# Side-chain substitutions in a minibinder against MraZ

A phenylalanine projects from a helix of MraZ, a transcriptional regulator from Mycoplasmatota. The surrounding site includes a strand edge, several aspartates and a pair of arginines, and a 71-residue minibinder meets it with two helices. Nothing here is measured: all structures and effects are predicted.

Target sequence: MFLGTYELSLDPKNRITLPSRLRSKISASVILSKGFEGCLELRVPEEFDQYAKSLTTLSNTRKDARLIVRQIFANSIDIDIDSANRILIPANLLKEANLKKEVIMIGVANKLEIWDKASYEKYKAGSDDEFESVAERLQTDHE

Starting binder: MSEIEILYDELEAKLRELEASAASYAELAKTPDGRGEAELFESQQRFWLRVERIVGELRDEERARRRAAAQ

This is the structural model for those sequences.
């Protein structure tokens, strides 16, 4: 179970140091993947296996899902955690998530999300507005 | 052919491509300038092997299911 929000930085070699609280829940490696909303996703290998099984099962029943599965697999990689508790973000995934120096890491139960800080703030602002709009509609529907 | 069969065939083709490059990256790993690139290649290869195993298991389950239904 991953929880919390962490402000982190990329070092000059494009590595992120995992917070000790999160590192203690991970053994030797993680799977880094492209997310759907402009972030990167980190899973421990066992959680990735379940994710990959669910995606592949979906793609067997829907041809459009196969394109998504190909994009996810093509933008995923098994990354070792080094002796200083750092992970290297490959150049293609930096580009996919538009990562700059400042990043936000978020625990989302069975995965971690890695966002560019500016992109996260924009995403969060939009999500807050959408939540309020949905809440207003629910109130008016019950009047 | 099921979408899992198609996906599995694509994974096998990708792995053959990577295996064909493996010797070059092993030599590259012996140089200071090439070690990082070789490590990235090894990470990519580990990932594709993991996915091939997962999709292959699902393909085998699908084949077994079809065989049982045909009896």
């Amino acid at each position: 179970m991953f929880l919390g929000t962490y402000e982190l930085s990329l070092d000059p070699k494009n590595r992120i140091t995992l917070p000790s609280r999160l590192r203690s829940k991970i053994s030797a490696s993680v799977i880094l993947s492209k997310g759907f909303e402009g972030c990167l996703e980190l899973r421990v290998p066992e959680e990735f296996d379940q994710y990959a099984k669910s995606l592949t099962t979906l793609s067997n029943t829907r041809k459009d899902a196969r394109l998504i599965v190909r994009q996810i697999f093509a933008n995923s990689i098994d990354i070792d955690i080094d002796s200083a508790n750092r992970i290297l973000i490959p150049a293609n995934l930096l580009k996919e998530a538009n990562l700059k120096k400042e990043v936000i890491m978020i625990g989302v139960a069975n995965k971690l999300e890695i966002w560019d800080k500016a992109s996260y703030e924009k995403y969060k602002a939009g999500s807050d507005d959408e939540f309020e709009s949905v809440a207003e509609r629910l109130q008016t529907d019950h009047e | 052919m099921s979408e899992i069969e198609i996906l599995y065939d694509e994974l096998e083709a990708k792995l053959r491509e990577l295996e064909a490059s493996a010797a070059s990256y092993a030599e590259l790993a012996k140089t200071p300038d090439g070690r990082g690139e070789a490590e990235l290649f090894e990470s990519q290869q580990r990932f594709w092997l993991r996915v091939e195993r997962i999709v292959g298991e699902l393909r085998d389950e699908e084949r077994a299911r079809r065989r049982a239904a045909a009896q």

That phenylalanine, target F73, touches F47, W48 and V51 of the binder's second helix. Arginines on that helix pair with target D49, D78 and D80, while glutamates on the first helix face target R66 and R70.

Each mutant carries two binder substitutions and is compared with the template, the best design so far.

## 1. E3D and R50L

For E3D with R50L, the predicted call is worse. Binder E3 pairs with target R66, and binder R50 with target D49. Aspartate shortens the first side chain and leucine removes the second's charge, so both salt bridges may suffer, although the mutant cannot be placed reliably.

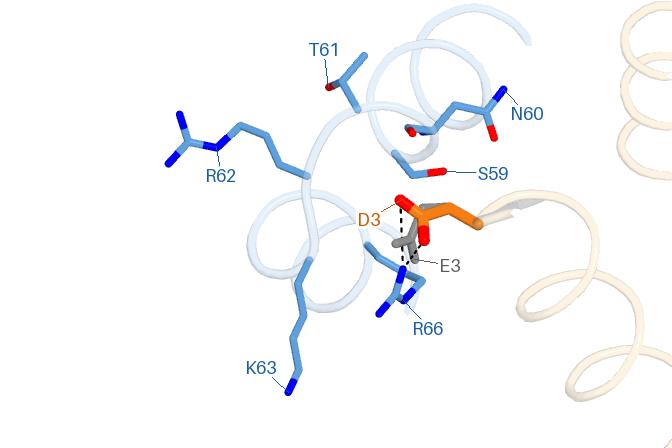
E3D, with the old side chain gray, the new one orange, and target residues including N60, K63 and R66 blue. Only one of the repeated predictions is pictured each time, with dashes for its possible hydrogen bonds; a bond that most other predictions lack is treated as absent in the text.

## 2. V51M and I54A

The V51M/I54A mutant is predicted to bind less well than the template. Binder V51 rests against target F73, and binder I54 against target D49, A52 and K53. No dependable complex emerges, but methionine may crowd the first site while alanine underfills the second.

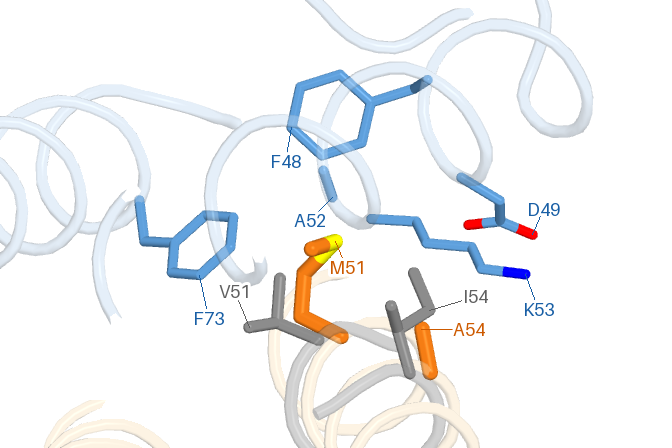
V51M and I54A near target D49, A52, K53 and F73.

## 3. S43K and R46Y

Introduced into the template, S43K and R46Y produce a predicted loss in binding. Both original residues hydrogen-bond to the backbone of target D78, and the arginine also pairs with target D78 and D80. The new arrangement is uncertain; tyrosine cannot form those salt bridges, and lysine may be too long beside the strand.

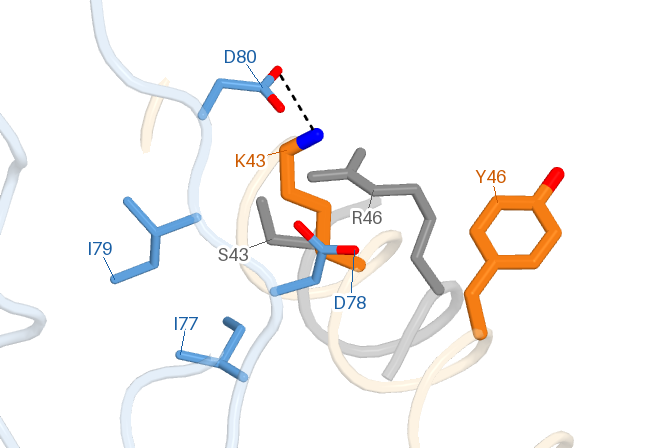
S43K and R46Y beside target I77, D78 and D80.

## 4. R53V and E62K

Introducing R53V and E62K lowers the binder's computed affinity. Binder R53 forms a salt bridge with target D49, whereas binder E62 only grazes target N60. Losing the bridge is a plausible cause, though there is no trustworthy structure to confirm it.

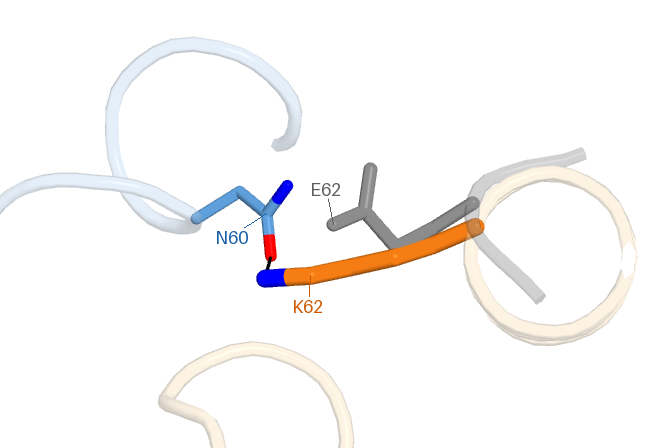
E62K near target N60.

## 5. W48V and R53N

For W48V with R53N, the predicted outcome is a loss of affinity. Binder W48 covers target F73 and A74, and valine offers much less surface. Asparagine also lacks the charge that binder R53 presents to target D49. Either could matter, but the mutant's contacts are unresolved.

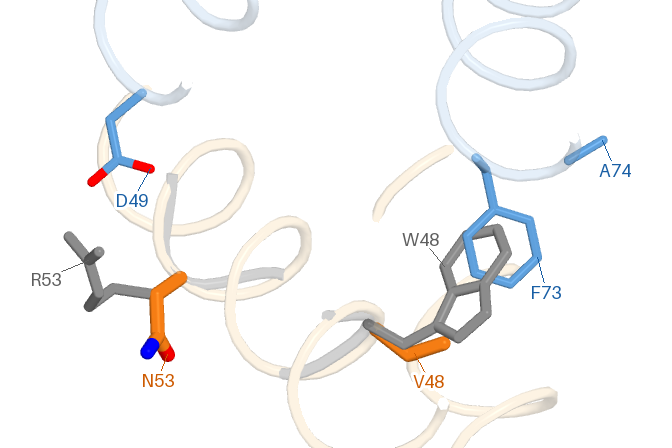
W48V and R53N with target D49, F73 and A74.

## 6. F47Y and R53H

F47Y with R53H is computed to be worse. Binder F47 nestles among target I31, F48, F73, S76 and I77, a largely nonpolar pocket where a hydroxyl may be costly to bury. Histidine, short and mostly neutral, is probably a poorer partner than arginine for target D49. The binding geometry remains in doubt.

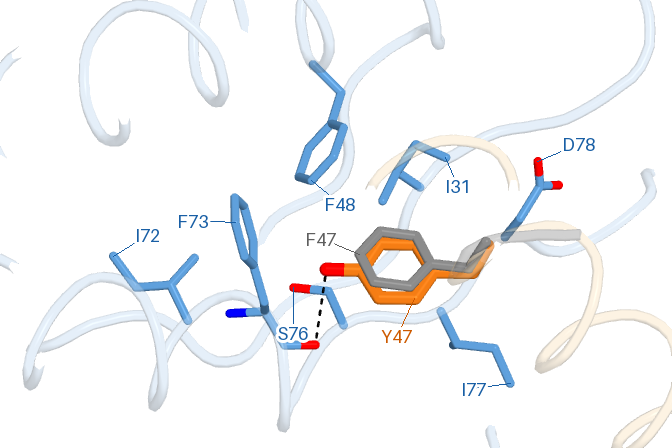
F47Y among target I31, F48, F73 and I77.

## 7. L11I and G36D

The L11I/G36D mutant looks, in prediction, like a far better binder than the template. Binder L11 scarcely reaches target F73, but isoleucine settles against it. Binder L7 gains contact with target V69, while binder I4 loses a backbone hydrogen bond to target N60.

Binder position 36 has no stable contact before or after, though replacing glycine may steady the second helix. These modest changes do not fully explain so large a gain. Both substitutions enter the template.

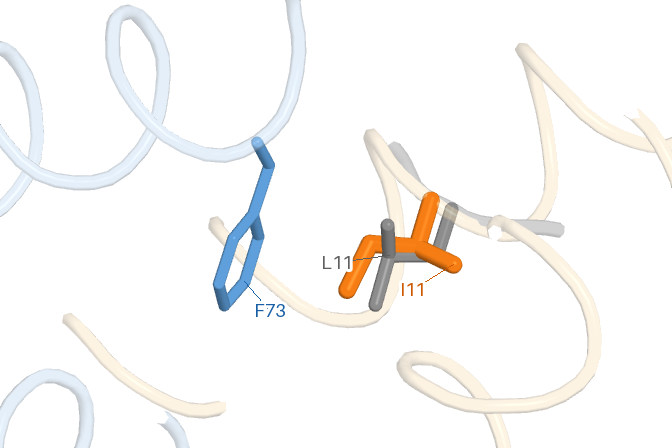
L11I beside target F73.

## 8. L7P and F47I

In the new template, L7P and F47I produce a large predicted loss in binding. Binder L7 lies against target R66 and V69, and proline probably distorts the first helix there. Isoleucine removes the ring that fills the pocket beside target F73. No convincing bound structure results.

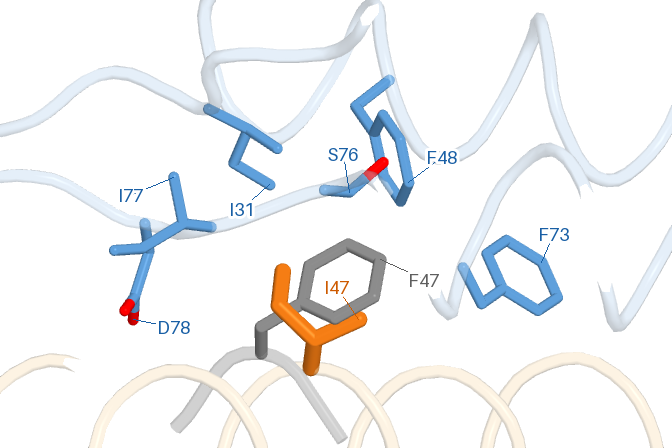
F47I among target I31, F48, F73 and I77.

## 9. E10Q and I54W

Introducing E10Q and I54W sharply lowers the expected affinity. Neutral glutamine cannot keep binder E10's salt bridges to target R66 and R70. Tryptophan may be too bulky where binder I54 meets the target helix around A52. Both ideas rest on the template, since the mutant's placement is unreliable.

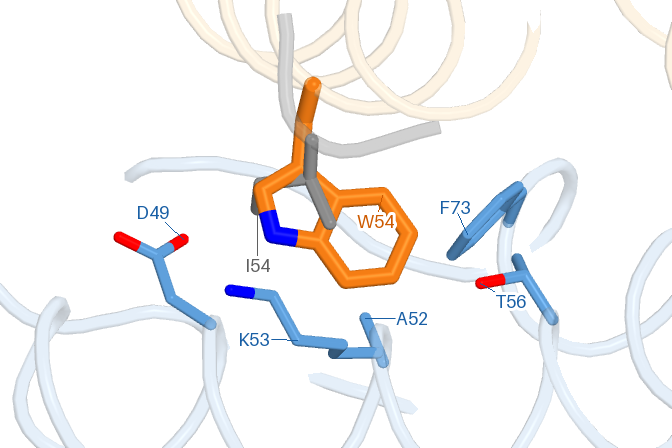
I54W facing target D49, A52, K53 and T56.

## 10. E10Y and V51F

For E10Y with V51F, the predicted outcome is a large loss of affinity. Tyrosine still touches target R70 but gives up both salt bridges. Phenylalanine keeps valine's contact with target F73 and loses target F48.

Binder I4, L7 and I11 each shed a contact, suggesting that the added bulk displaces the first helix. A new bridge from binder D36 to target K13 does not appear to compensate.

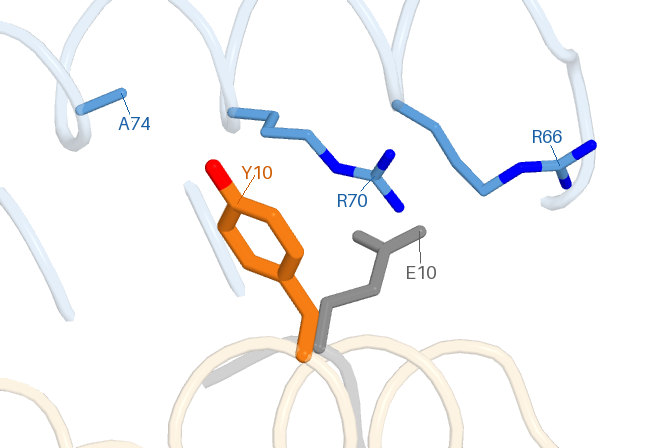
E10Y near target R66, R70 and A74.

## 11. E3S and L7M

For E3S with L7M, the predicted call is no appreciable difference. Serine stays against target N60 but loses the bridge to target R66, as does binder E10. Methionine keeps leucine's contacts and adds target T56, so extra packing may offset lost charge pairing. The template is unchanged.

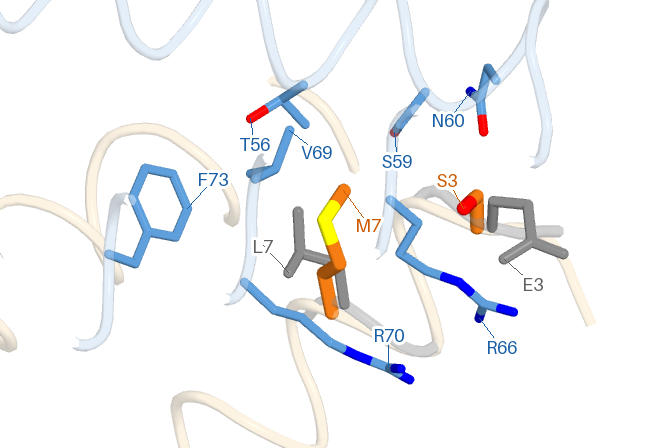
E3S and L7M with target T56, N60, R66 and V69.

## 12. R46K and L58V

The R46K/L58V mutant is modelled as binding about as well as the template. Lysine keeps the salt bridges to target D78 and D80 without arginine's hydrogen bond to the backbone, suggesting that charge matters more here. Valine, like leucine, reaches target K53 and T56. Neither substitution is retained.

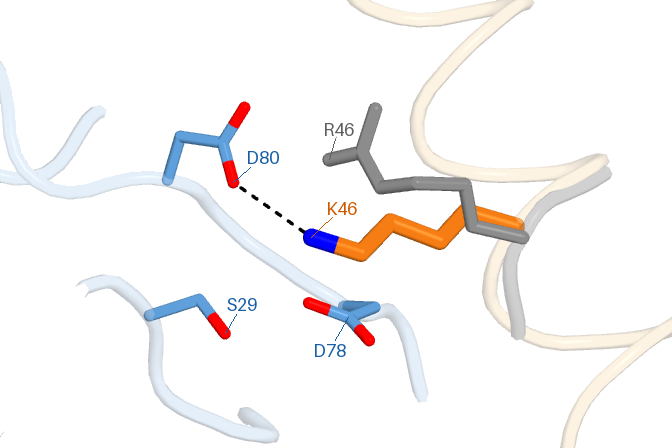
R46K beside target D78 and D80.

## 13. E12R and I54V

Introduced into the template, E12R and I54V produce a predicted gain in binding. Binder position 12 makes no lasting contact in either form, and valine keeps isoleucine's partners, target D49, A52 and K53.

Binder L7 now reaches target T56 and R70, and binder R50 leans on target D49, although some first-helix contacts disappear. A slightly smaller side chain may let the helices settle, but the charge reversal could also contribute. Both substitutions are carried forward.

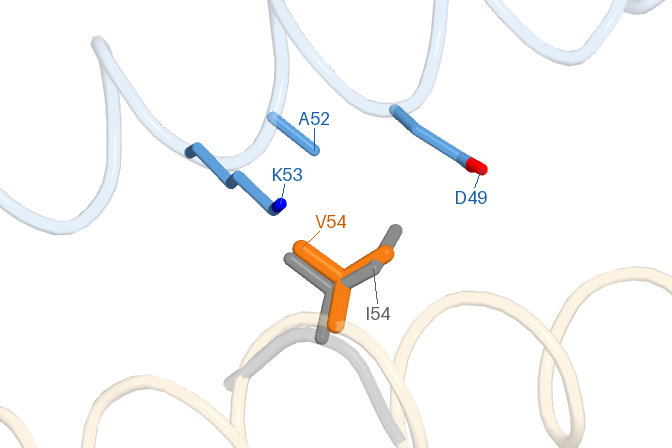
I54V facing target D49, A52 and K53.

## 14. E3D and R50K

Introducing E3D and R50K greatly lowers the computed affinity. Aspartate keeps the bridge to target R66 but loses packing and a backbone hydrogen bond with target N60. Lysine still pairs with target D49, while trading its packing there for target I31. With both bridges intact, the contacts explain the size of the loss poorly.

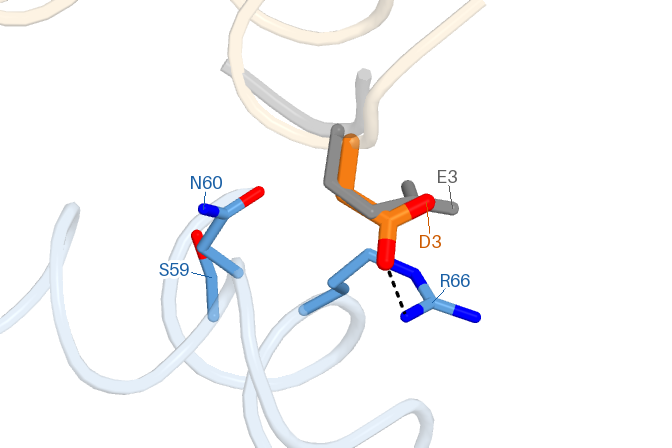
E3D near target S59, N60 and R66.

## 15. E3Q and F47I

For E3Q with F47I, the prediction is reduced affinity. Glutamine replaces the salt bridge to target R66 with a hydrogen bond. Isoleucine touches the target strands but misses F48 and F73, apparently filling only part of the pocket. Binder R46 also loses its bonds to target D80 and the D78 backbone.

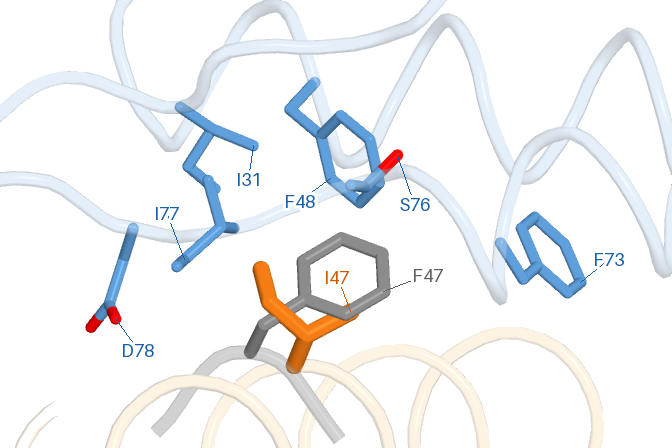
F47I with target I31, F48, F73, I77 and D78.

## 16. E3H and L40R

E3H with L40R is predicted to be worse. Histidine leaves target R66 and hydrogen-bonds to the backbone of target S59. Arginine touches target P90 where leucine touches target L88, bringing charge to a nonpolar patch. That mismatch may contribute, as may the lost bridge between binder E10 and target R70.

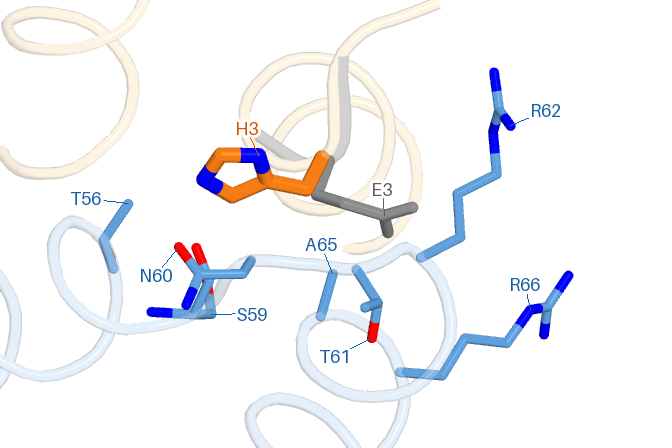
H3, from E3H, beside target S59, N60, T61 and R66.

## 17. E10Q and L40V

The E10Q/L40V mutant is expected to be a weaker binder than the template. Glutamine holds target R70 through a hydrogen bond in place of a salt bridge. The shorter valine loses target L88 and only brushes target I77. Either change could account for the decline.

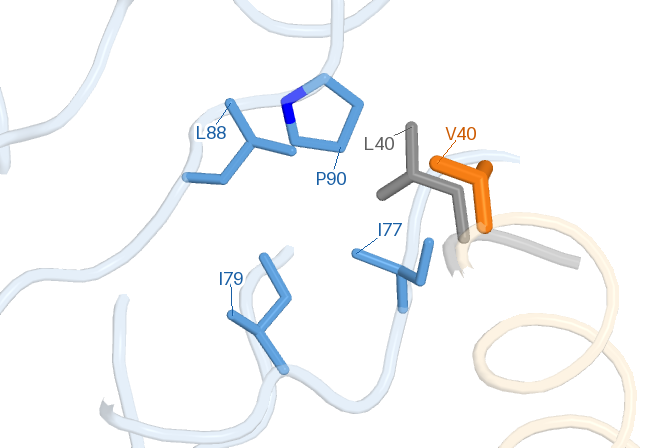
L40V near target I77, L88 and P90.

## 18. E3W and S43G

Placed in the template, E3W and S43G produce a predicted gain in binding. Tryptophan gives up glutamate's salt bridge but spreads across target S59, N60, R66 and R70, hydrogen-bonding to S59. Glycine loses serine's packing against target I77 and bonds backbone to backbone with target D78.

Binder D36 gains target L88, and binder L40 gains target I77 and P90, suggesting a closer approach to the strands. The two contributions cannot be separated, and both substitutions are kept.

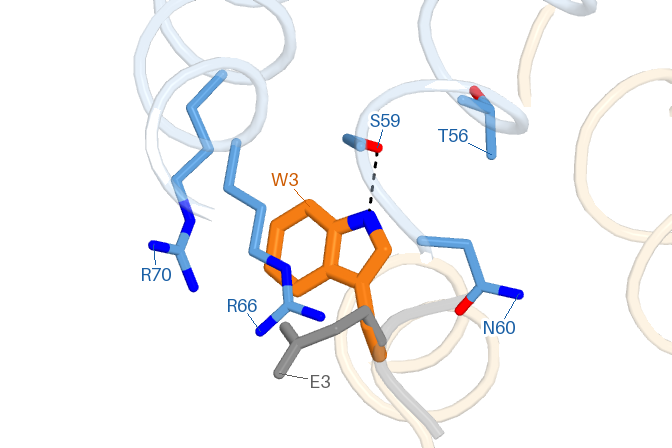
E3W against target S59, N60, R66 and R70.

## The best design

Mutant 18 is the best overall. It combines E3W, L11I, E12R, G36D, S43G and I54V, has a confidently modelled interface, and is predicted to bind far better than the start.

Final binder: MSWIEILYDEIRAKLRELEASAASYAELAKTPDGRDEAELFEGQQRFWLRVERVVGELRDEERARRRAAAQ

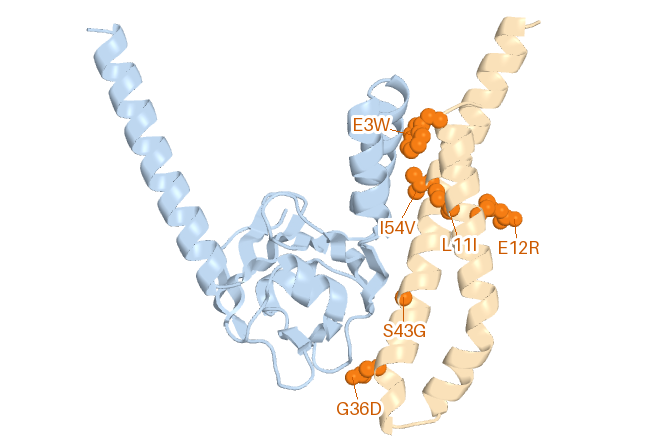
The final complex, with the target pale blue, the binder pale orange and side chains that differ from the start as orange spheres.

## What MraZ wants from a binder

Because substitutions come in pairs, preferences at single positions are inferences. The predictions favor a nonpolar core around target F73, built from binder L7, F47, W48, V51 and V55. Phenylalanine appears to suit position 47 better than tyrosine or isoleucine, and compact valines suit positions 51 and 54. Along the target strands, the predictions favor leucine at binder position 40 and a very small residue at 43.

Around this core they favor complementary charges: binder E10 for target R70, binder R50 and R53 for target D49, and arginine or lysine at binder position 46 for target D78 and D80. Binder position 3 need not be acidic, and the best design places a broad, hydrogen-bonding tryptophan there.

The predictions argue against removing the charges at binder positions 10, 46, 50 and 53, putting proline in the first helix, shrinking W48, enlarging V51, or making position 54 as small as alanine or as large as tryptophan.